User: The target is ribosome hibernation promoting factor: MNTSVRFKNLEPSDALKSYVREKLDRMEKYFNGPAEASVVLSIEKFRHSAEINIMGDRLTINGKEETEEMYSAIDMVLDKLEVQIKKNKQKSRAFRSKGKTGSRASDQGGDEVSGQPRVRVQHIEYKPMDVDEAVMQMDLINNSFLVFTNARTETVNVLYRQKDGNYGLIQPRA

The starting design is an 82-residue minibinder: GPPPVDLRFAISLDLDGPDAEEEAREAFEDMRDAVIDAIEDGYRIRSIGVQLNQSGDDDEVWELIRELVAELAILIELRQRQ

Predicted complex (target, then binder):
């Protein structure tokens, strides 16, 4: 795993670097493609902090732990990340098996931590969506745009929020 | 047939940035590719929600974004109609 280690308020340590890299290398098995890790190790007084970010398989996971010993902080944050990775791999496998092995869409979110586009798929009971329903959805969810199949026209429409707080409706010609 | 799905995307853009139009096109291309993947996997899409986390304010970039969303709507209609 491509791992960057930074030290704040403490001298760089090859022992700590090697420890973190060895542990992260063991976690690489959970990723199908390349993964990158960013590690920040810091000390303030007697508080040892380890912050780790991992990016791979379109997944961004982070964790931070603070203890009285640096190796303990590293172990605790890595355990936390491993749990997160396993949970997201379970959902990612369901999403990736879409259309290949009798797939189901994932019905769980929880990976909206970065600025990169993230896909969250929800299975819901079918309910026809007209413009009134789309407006209600826009009010309930912090969306700037909602693309939907208009049940009355059977065409795809876009509802969006204008600067003045009113809604605009786009009905593209197919 | 399979139940319809809702997709949700979050996109962050600096509308005053020097590369705002290019960044918008890239973000929407990524979103379009994810939507195509879902359709090819057999999902019917009921709705797509886009949360745009923007900084700055540029009318020309905003108009481009509206056109990109409209193009996505057309793509979905064509792909799901077959």

Where do they meet?

Reply: The binder's first strand pairs with the target strand around Arg120 and Gln122, and its third strand with target Ser144 to Val147. Its second helix covers target Phe145, Val156, Val158 and Tyr160. Every structure and binding outcome here comes from computation, not experiment.

User: What does V50A do in the binder's third strand?

Reply: It is predicted to destabilize the complex. Val50 forms backbone hydrogen bonds with target Ser144 and Phe145 and rests against the Phe145 ring. The alanine variant cannot be placed reliably, but it probably gives up both hydrophobic bulk and valine's preference for strands.

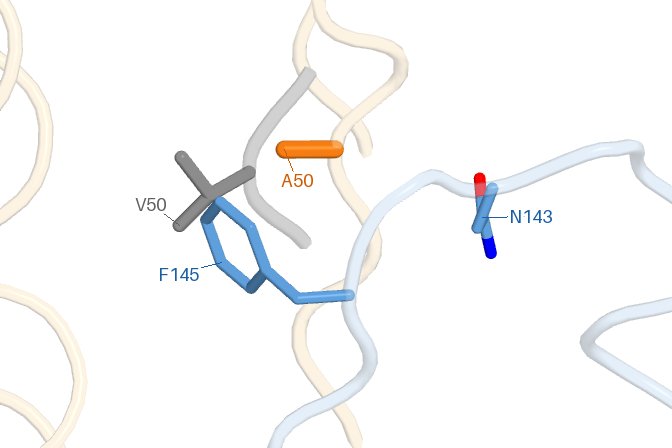
V50A beside target Asn143 and Phe145, with the old side chain gray, the new one orange and target residues blue. These views use one predicted model apiece and draw its polar contacts as dashes; only those that persist from model to model count as bonds in the text.

User: And L52Q, further along that strand?

Reply: This swap is predicted to destabilize the complex severely. Leu52 makes a backbone hydrogen bond to target Ser144, while the glutamine variant has no dependable binding geometry. A long polar side chain may suit this spot poorly, though the contacts do not show why.

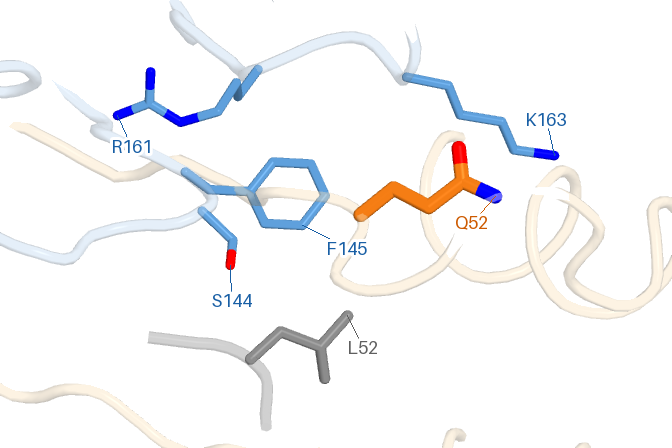
L52Q with target Ser144, Phe145, Arg161 and Lys163.

User: What about D41A in the first helix?

Reply: Predicted stability stays about the same. Neither aspartate nor alanine touches the target consistently, so this charge seems to matter little.

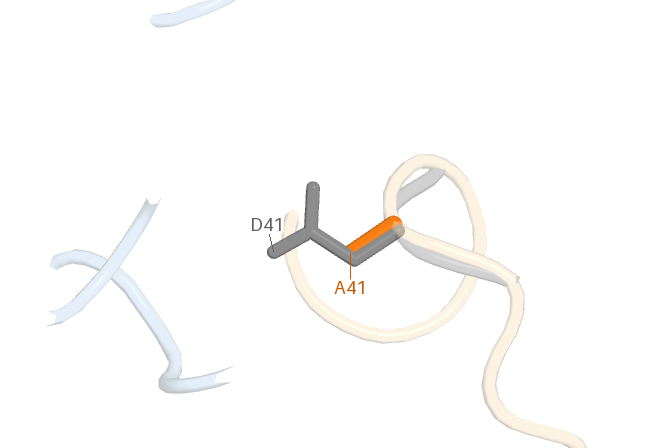
D41A, with no target residue near enough to draw.

User: How does F9Q fare in the first strand?

Reply: The prediction hardly moves. Phe9 lies against target Val119, whereas glutamine only grazes target Thr60. That aromatic contact appears dispensable in this design.

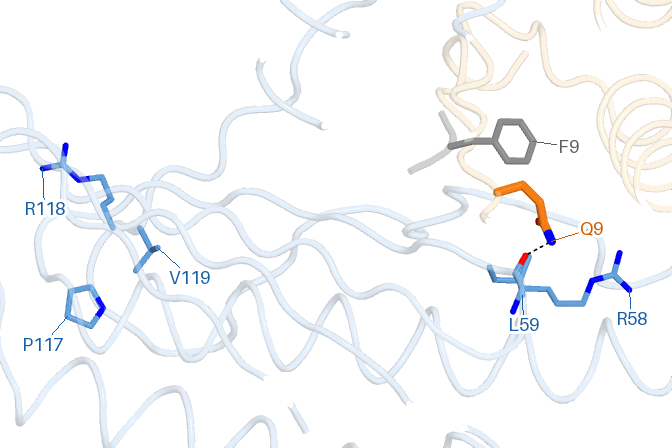
F9Q with target Arg58, Leu59, Pro117, Arg118 and Val119.

User: What happens with L52A?

Reply: Predicted stability is essentially unchanged. Alanine keeps the backbone bond to target Ser144, and the first strand slides so that binder Asp6 pairs with target Ile124 instead of Gln122. Leucine's bulk seems unnecessary, so glutamine's penalty probably comes from what it introduces.

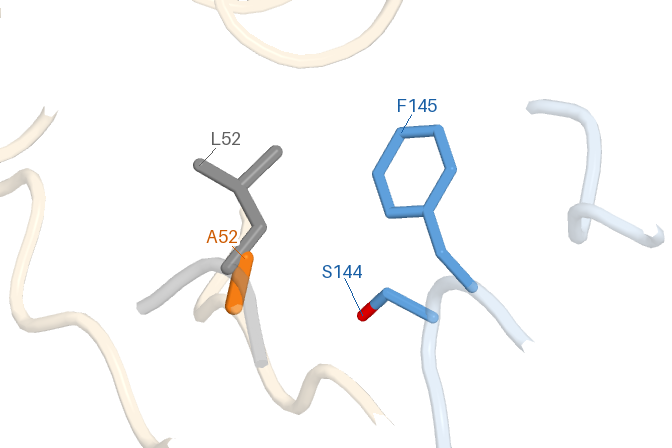
L52A beside target Ser144 and Phe145.

User: And its neighbor, with Q51N?

Reply: The complex is predicted to be about as stable as before. The binder shifts, but both amides merely brush target Asn142, Asn143 and Ser144, leaving little to lose by shortening the side chain.

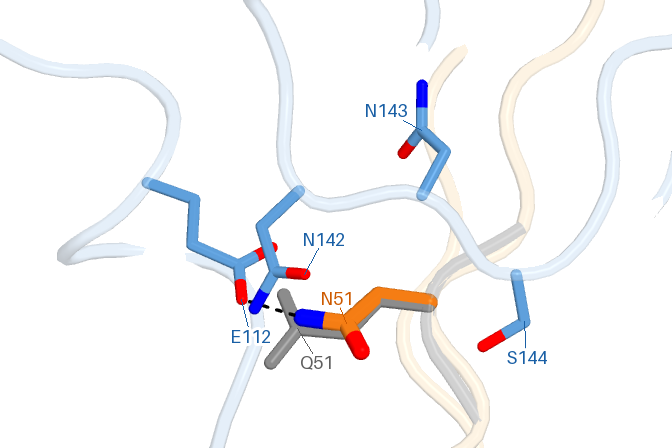
Q51N with target Glu112, Asn142, Asn143 and Ser144.

User: What does D6M do in the first strand?

Reply: It makes no real difference to predicted stability. Asp6 pairs with the backbone of target Gln122 and touches Ile124. Met6 pairs with target Ile124 and leans on Tyr126, while binder Arg8 takes over Gln122. The strand apparently accepts either alignment.

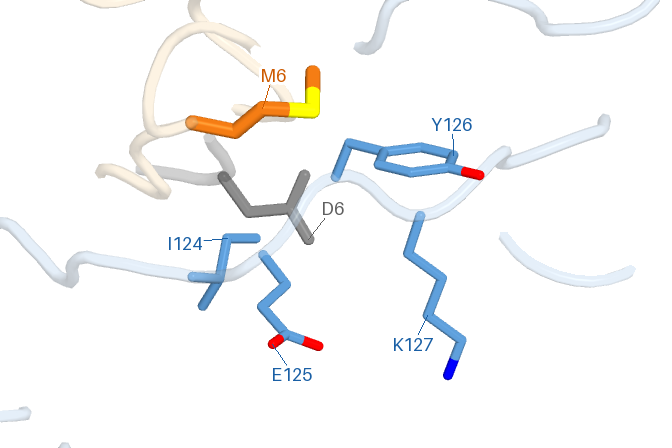
D6M with target Ile124, Glu125, Tyr126 and Lys127.

User: Suppose D6N and A10V, in that strand, come with E77A in the second helix.

Reply: Together they leave the predicted stability level. Asn6 pairs with target Ile124 and touches Tyr126, and Val10 pairs with target Arg120 where alanine barely reached the surface. Ala77 still touches target Val156 but loses glutamate's hydrogen bond to its backbone and the contacts with Thr155 and Ala174. Gains and losses may cancel.

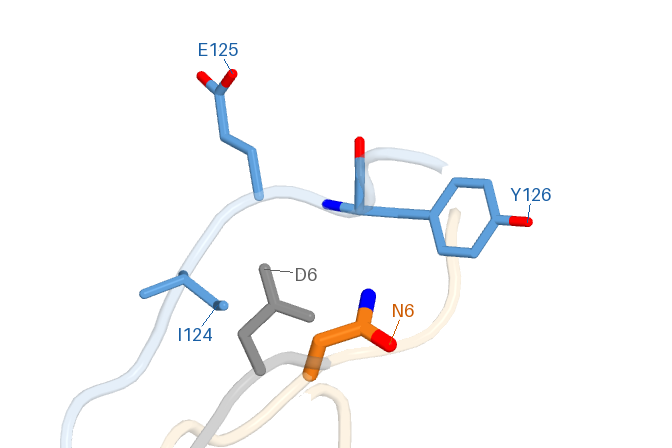
D6N beside target Ile124, Glu125 and Tyr126.

User: What about D41S, with W62F and R66V in the second helix?

Reply: This variant is predicted to match the incumbent, still the starting design. Position 41 stays away from the target. Phe62 keeps tryptophan's contact with target Phe145 and adds Tyr160 and Lys163. Val66 lies on target Phe145 and Tyr160 but cannot make arginine's hydrogen bond to Tyr160. Nonpolar coverage of these rings may be enough.

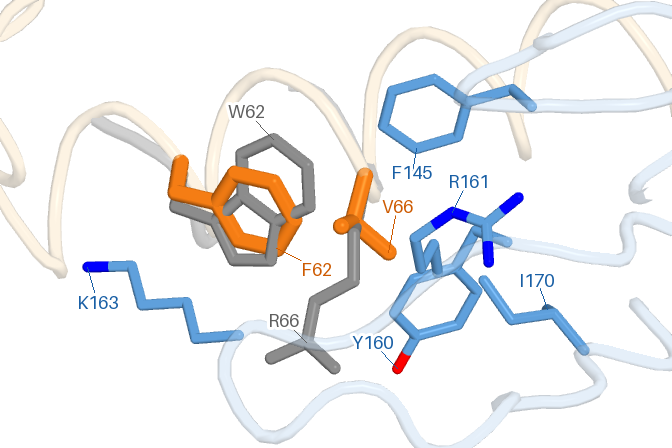
W62F and R66V with target Phe145, Tyr160, Arg161, Lys163 and Ile170.

User: How does A38Y fare in the first helix?

Reply: It is predicted to stabilize the complex, and this variant becomes the incumbent. Alanine makes no lasting contact, but as the binder shifts, tyrosine reaches target Val119 and Val121. Its broad ring plausibly shields those hydrophobic side chains from water.

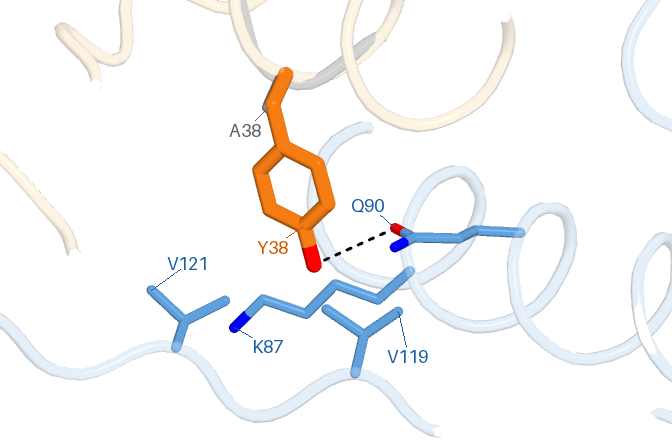
A38Y with target Lys87, Gln90, Val119 and Val121.

User: On that background, what do V5A and F9P in the first strand do with R44V in the second?

Reply: The combination is predicted to destabilize the complex. In the incumbent, Val5 touches target Val121, Gln122 and His123, Phe9 touches target Pro117 and Val119, and Arg44 has no regular partner. The variant's placement is uncertain. Proline lacks a backbone NH and often disrupts strands, making it a suspect, but the three effects cannot be separated.

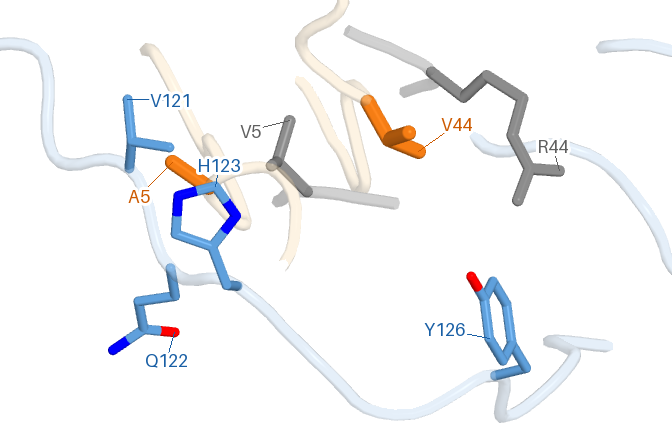
V5A and R44V with target Val121, Gln122, His123 and Tyr126.

User: And E40K in the first helix, with R66W and I74Y in the second?

Reply: Destabilization is the prediction for this set. Position 40 has no steady contact either way. Trp66 adds target Ile170 to arginine's contacts with Phe145 and Tyr160, but Tyr74 loses isoleucine's hold on target Pro172, Arg173 and Ala174. Binder Tyr38 also leaves target Val119, and binder Ala73 leaves target Val156. The larger rings may keep the helix from seating well.

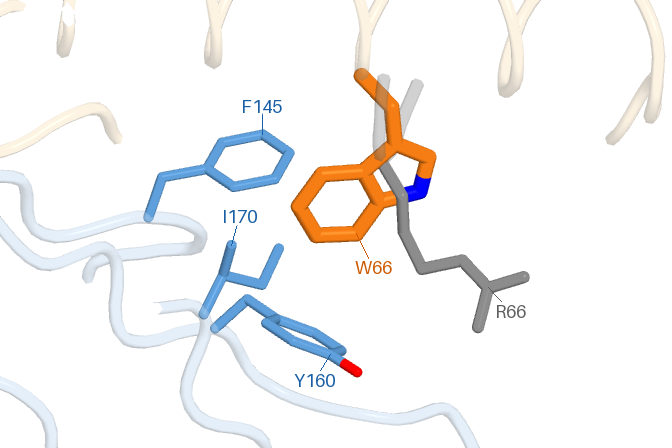
R66W with target Phe145, Tyr160 and Ile170.

User: What if I74Y comes with L52F and, later in the second helix, L78I?

Reply: These swaps are predicted to destabilize the complex. Beforehand, Leu52 bonds to target Ser144, Ile74 covers target Pro172 to Ala174, and Leu78 touches Ala174. Afterward, no trustworthy arrangement emerges. I74Y appears in both this variant and the previous one, which casts suspicion on it without isolating it.

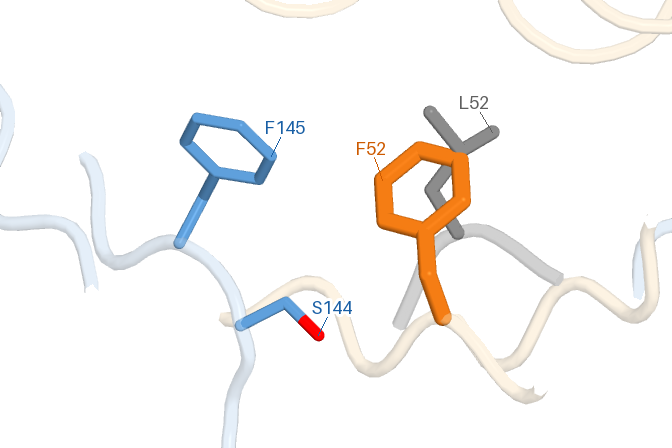
L52F beside target Ser144 and Phe145.

User: What does R8K do in the first strand?

Reply: Predicted stability holds roughly steady. Arg8 sits near the like-charged target Arg120, while lysine, in a shifted complex, lies against target Ile141 and hydrogen bonds to Asn143. That repulsion also vanishes in several earlier neutral variants, so it is probably minor.

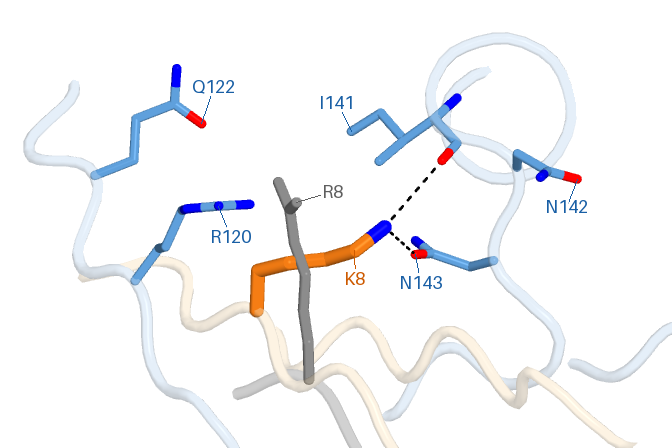
R8K with target Arg120, Gln122, Ile141, Asn142 and Asn143.

User: How about L7V in the first strand, with I65V and R66K in the second helix?

Reply: The trio is predicted to stabilize the complex greatly, making this the incumbent. Leu7 touches target Val121, and Val7 adds Gln122 and His123. The strand slides, pairing binder Asp6 with target Ile124 and binder Arg8 with target Gln122. Val65 keeps isoleucine's contact with target Phe145, and Lys66 extends arginine's coverage of target Phe145 and Tyr160 to Ile170.

Valine may favor the strand, and lysine's flexible chain may fit neatly across the rings. No single swap can take the credit, however, and both the slide and the Ile170 contact occur in variants with no predicted gain.

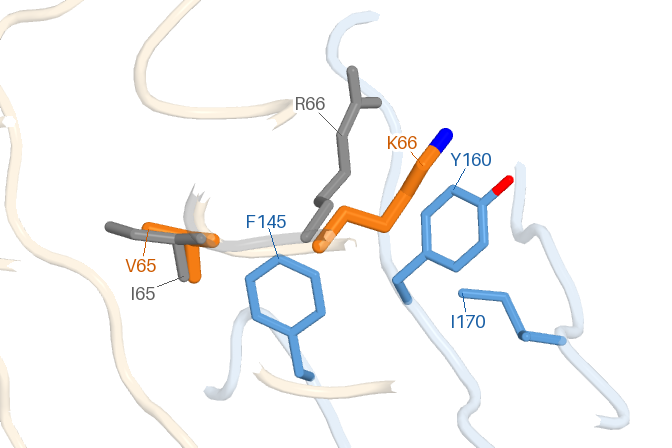
R66K and I65V with target Phe145, Tyr160 and Ile170.

User: And I76L in the second helix?

Reply: Stabilization is predicted, so the swap is kept. Isoleucine skims target Val147 and Val156, leucine skims only Val147, and binder Ala70 loses contact with target Ile170. The contacts do not explain the gain, though leucine's greater preference for helices might.

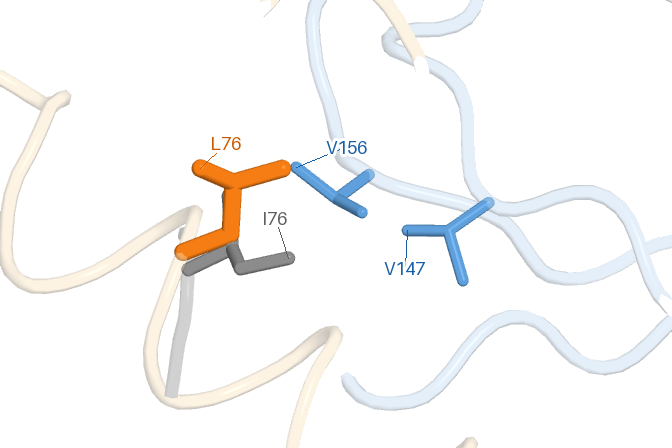
I76L beside target Val147 and Val156.

User: Which design comes out best overall?

Reply: The one carrying L7V, A38Y, I65V, R66K and I76L, which is predicted to form a far more stable complex than the start and has a confidently modelled interface.

Its sequence is: GPPPVDVRFAISLDLDGPDAEEEAREAFEDMRDAVIDYIEDGYRIRSIGVQLNQSGDDDEVWELVKELVAELAILLELRQRQ

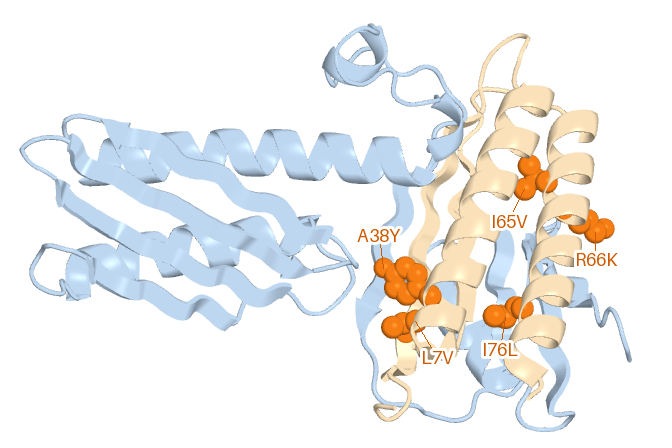
The final complex, with the target pale blue, the binder pale orange and side chains that differ from the start as orange spheres.

User: So what does this target want from a binder?

Reply: The predictions favor backbone pairing along two target strands, supported by hydrophobic cover. Binder positions 6, 8, 10 and 12 pair with target Ile124, Gln122, Arg120 and Arg118, and the polar side chains at 6 and 8 look replaceable. Binder Ile48, Val50 and Leu52 bond along target Ser144 to Val147. Position 50 does better with valine than alanine, while 52 accepts leucine or alanine.

An aromatic side chain at binder position 38 is favored over target Val121, which binder Val7 and Phe9 also cover. Target Phe145 is surrounded by an aromatic at binder position 62, valines at 65 and 69, and the chain of Lys66, although the swaps at 7, 65 and 66 are supported only as a group. Leucine is preferred to isoleucine at 76. At the edges, binder Asp14 forms a salt bridge with target Arg118, and binder Asp57 and Asp59 with target Lys163, though no swap tests these.

The predictions argue against alanine at 50 and glutamine at 52. More tentatively, since they appear only in combinations, they discourage proline in the first strand and large rings at 52, 66 and 74.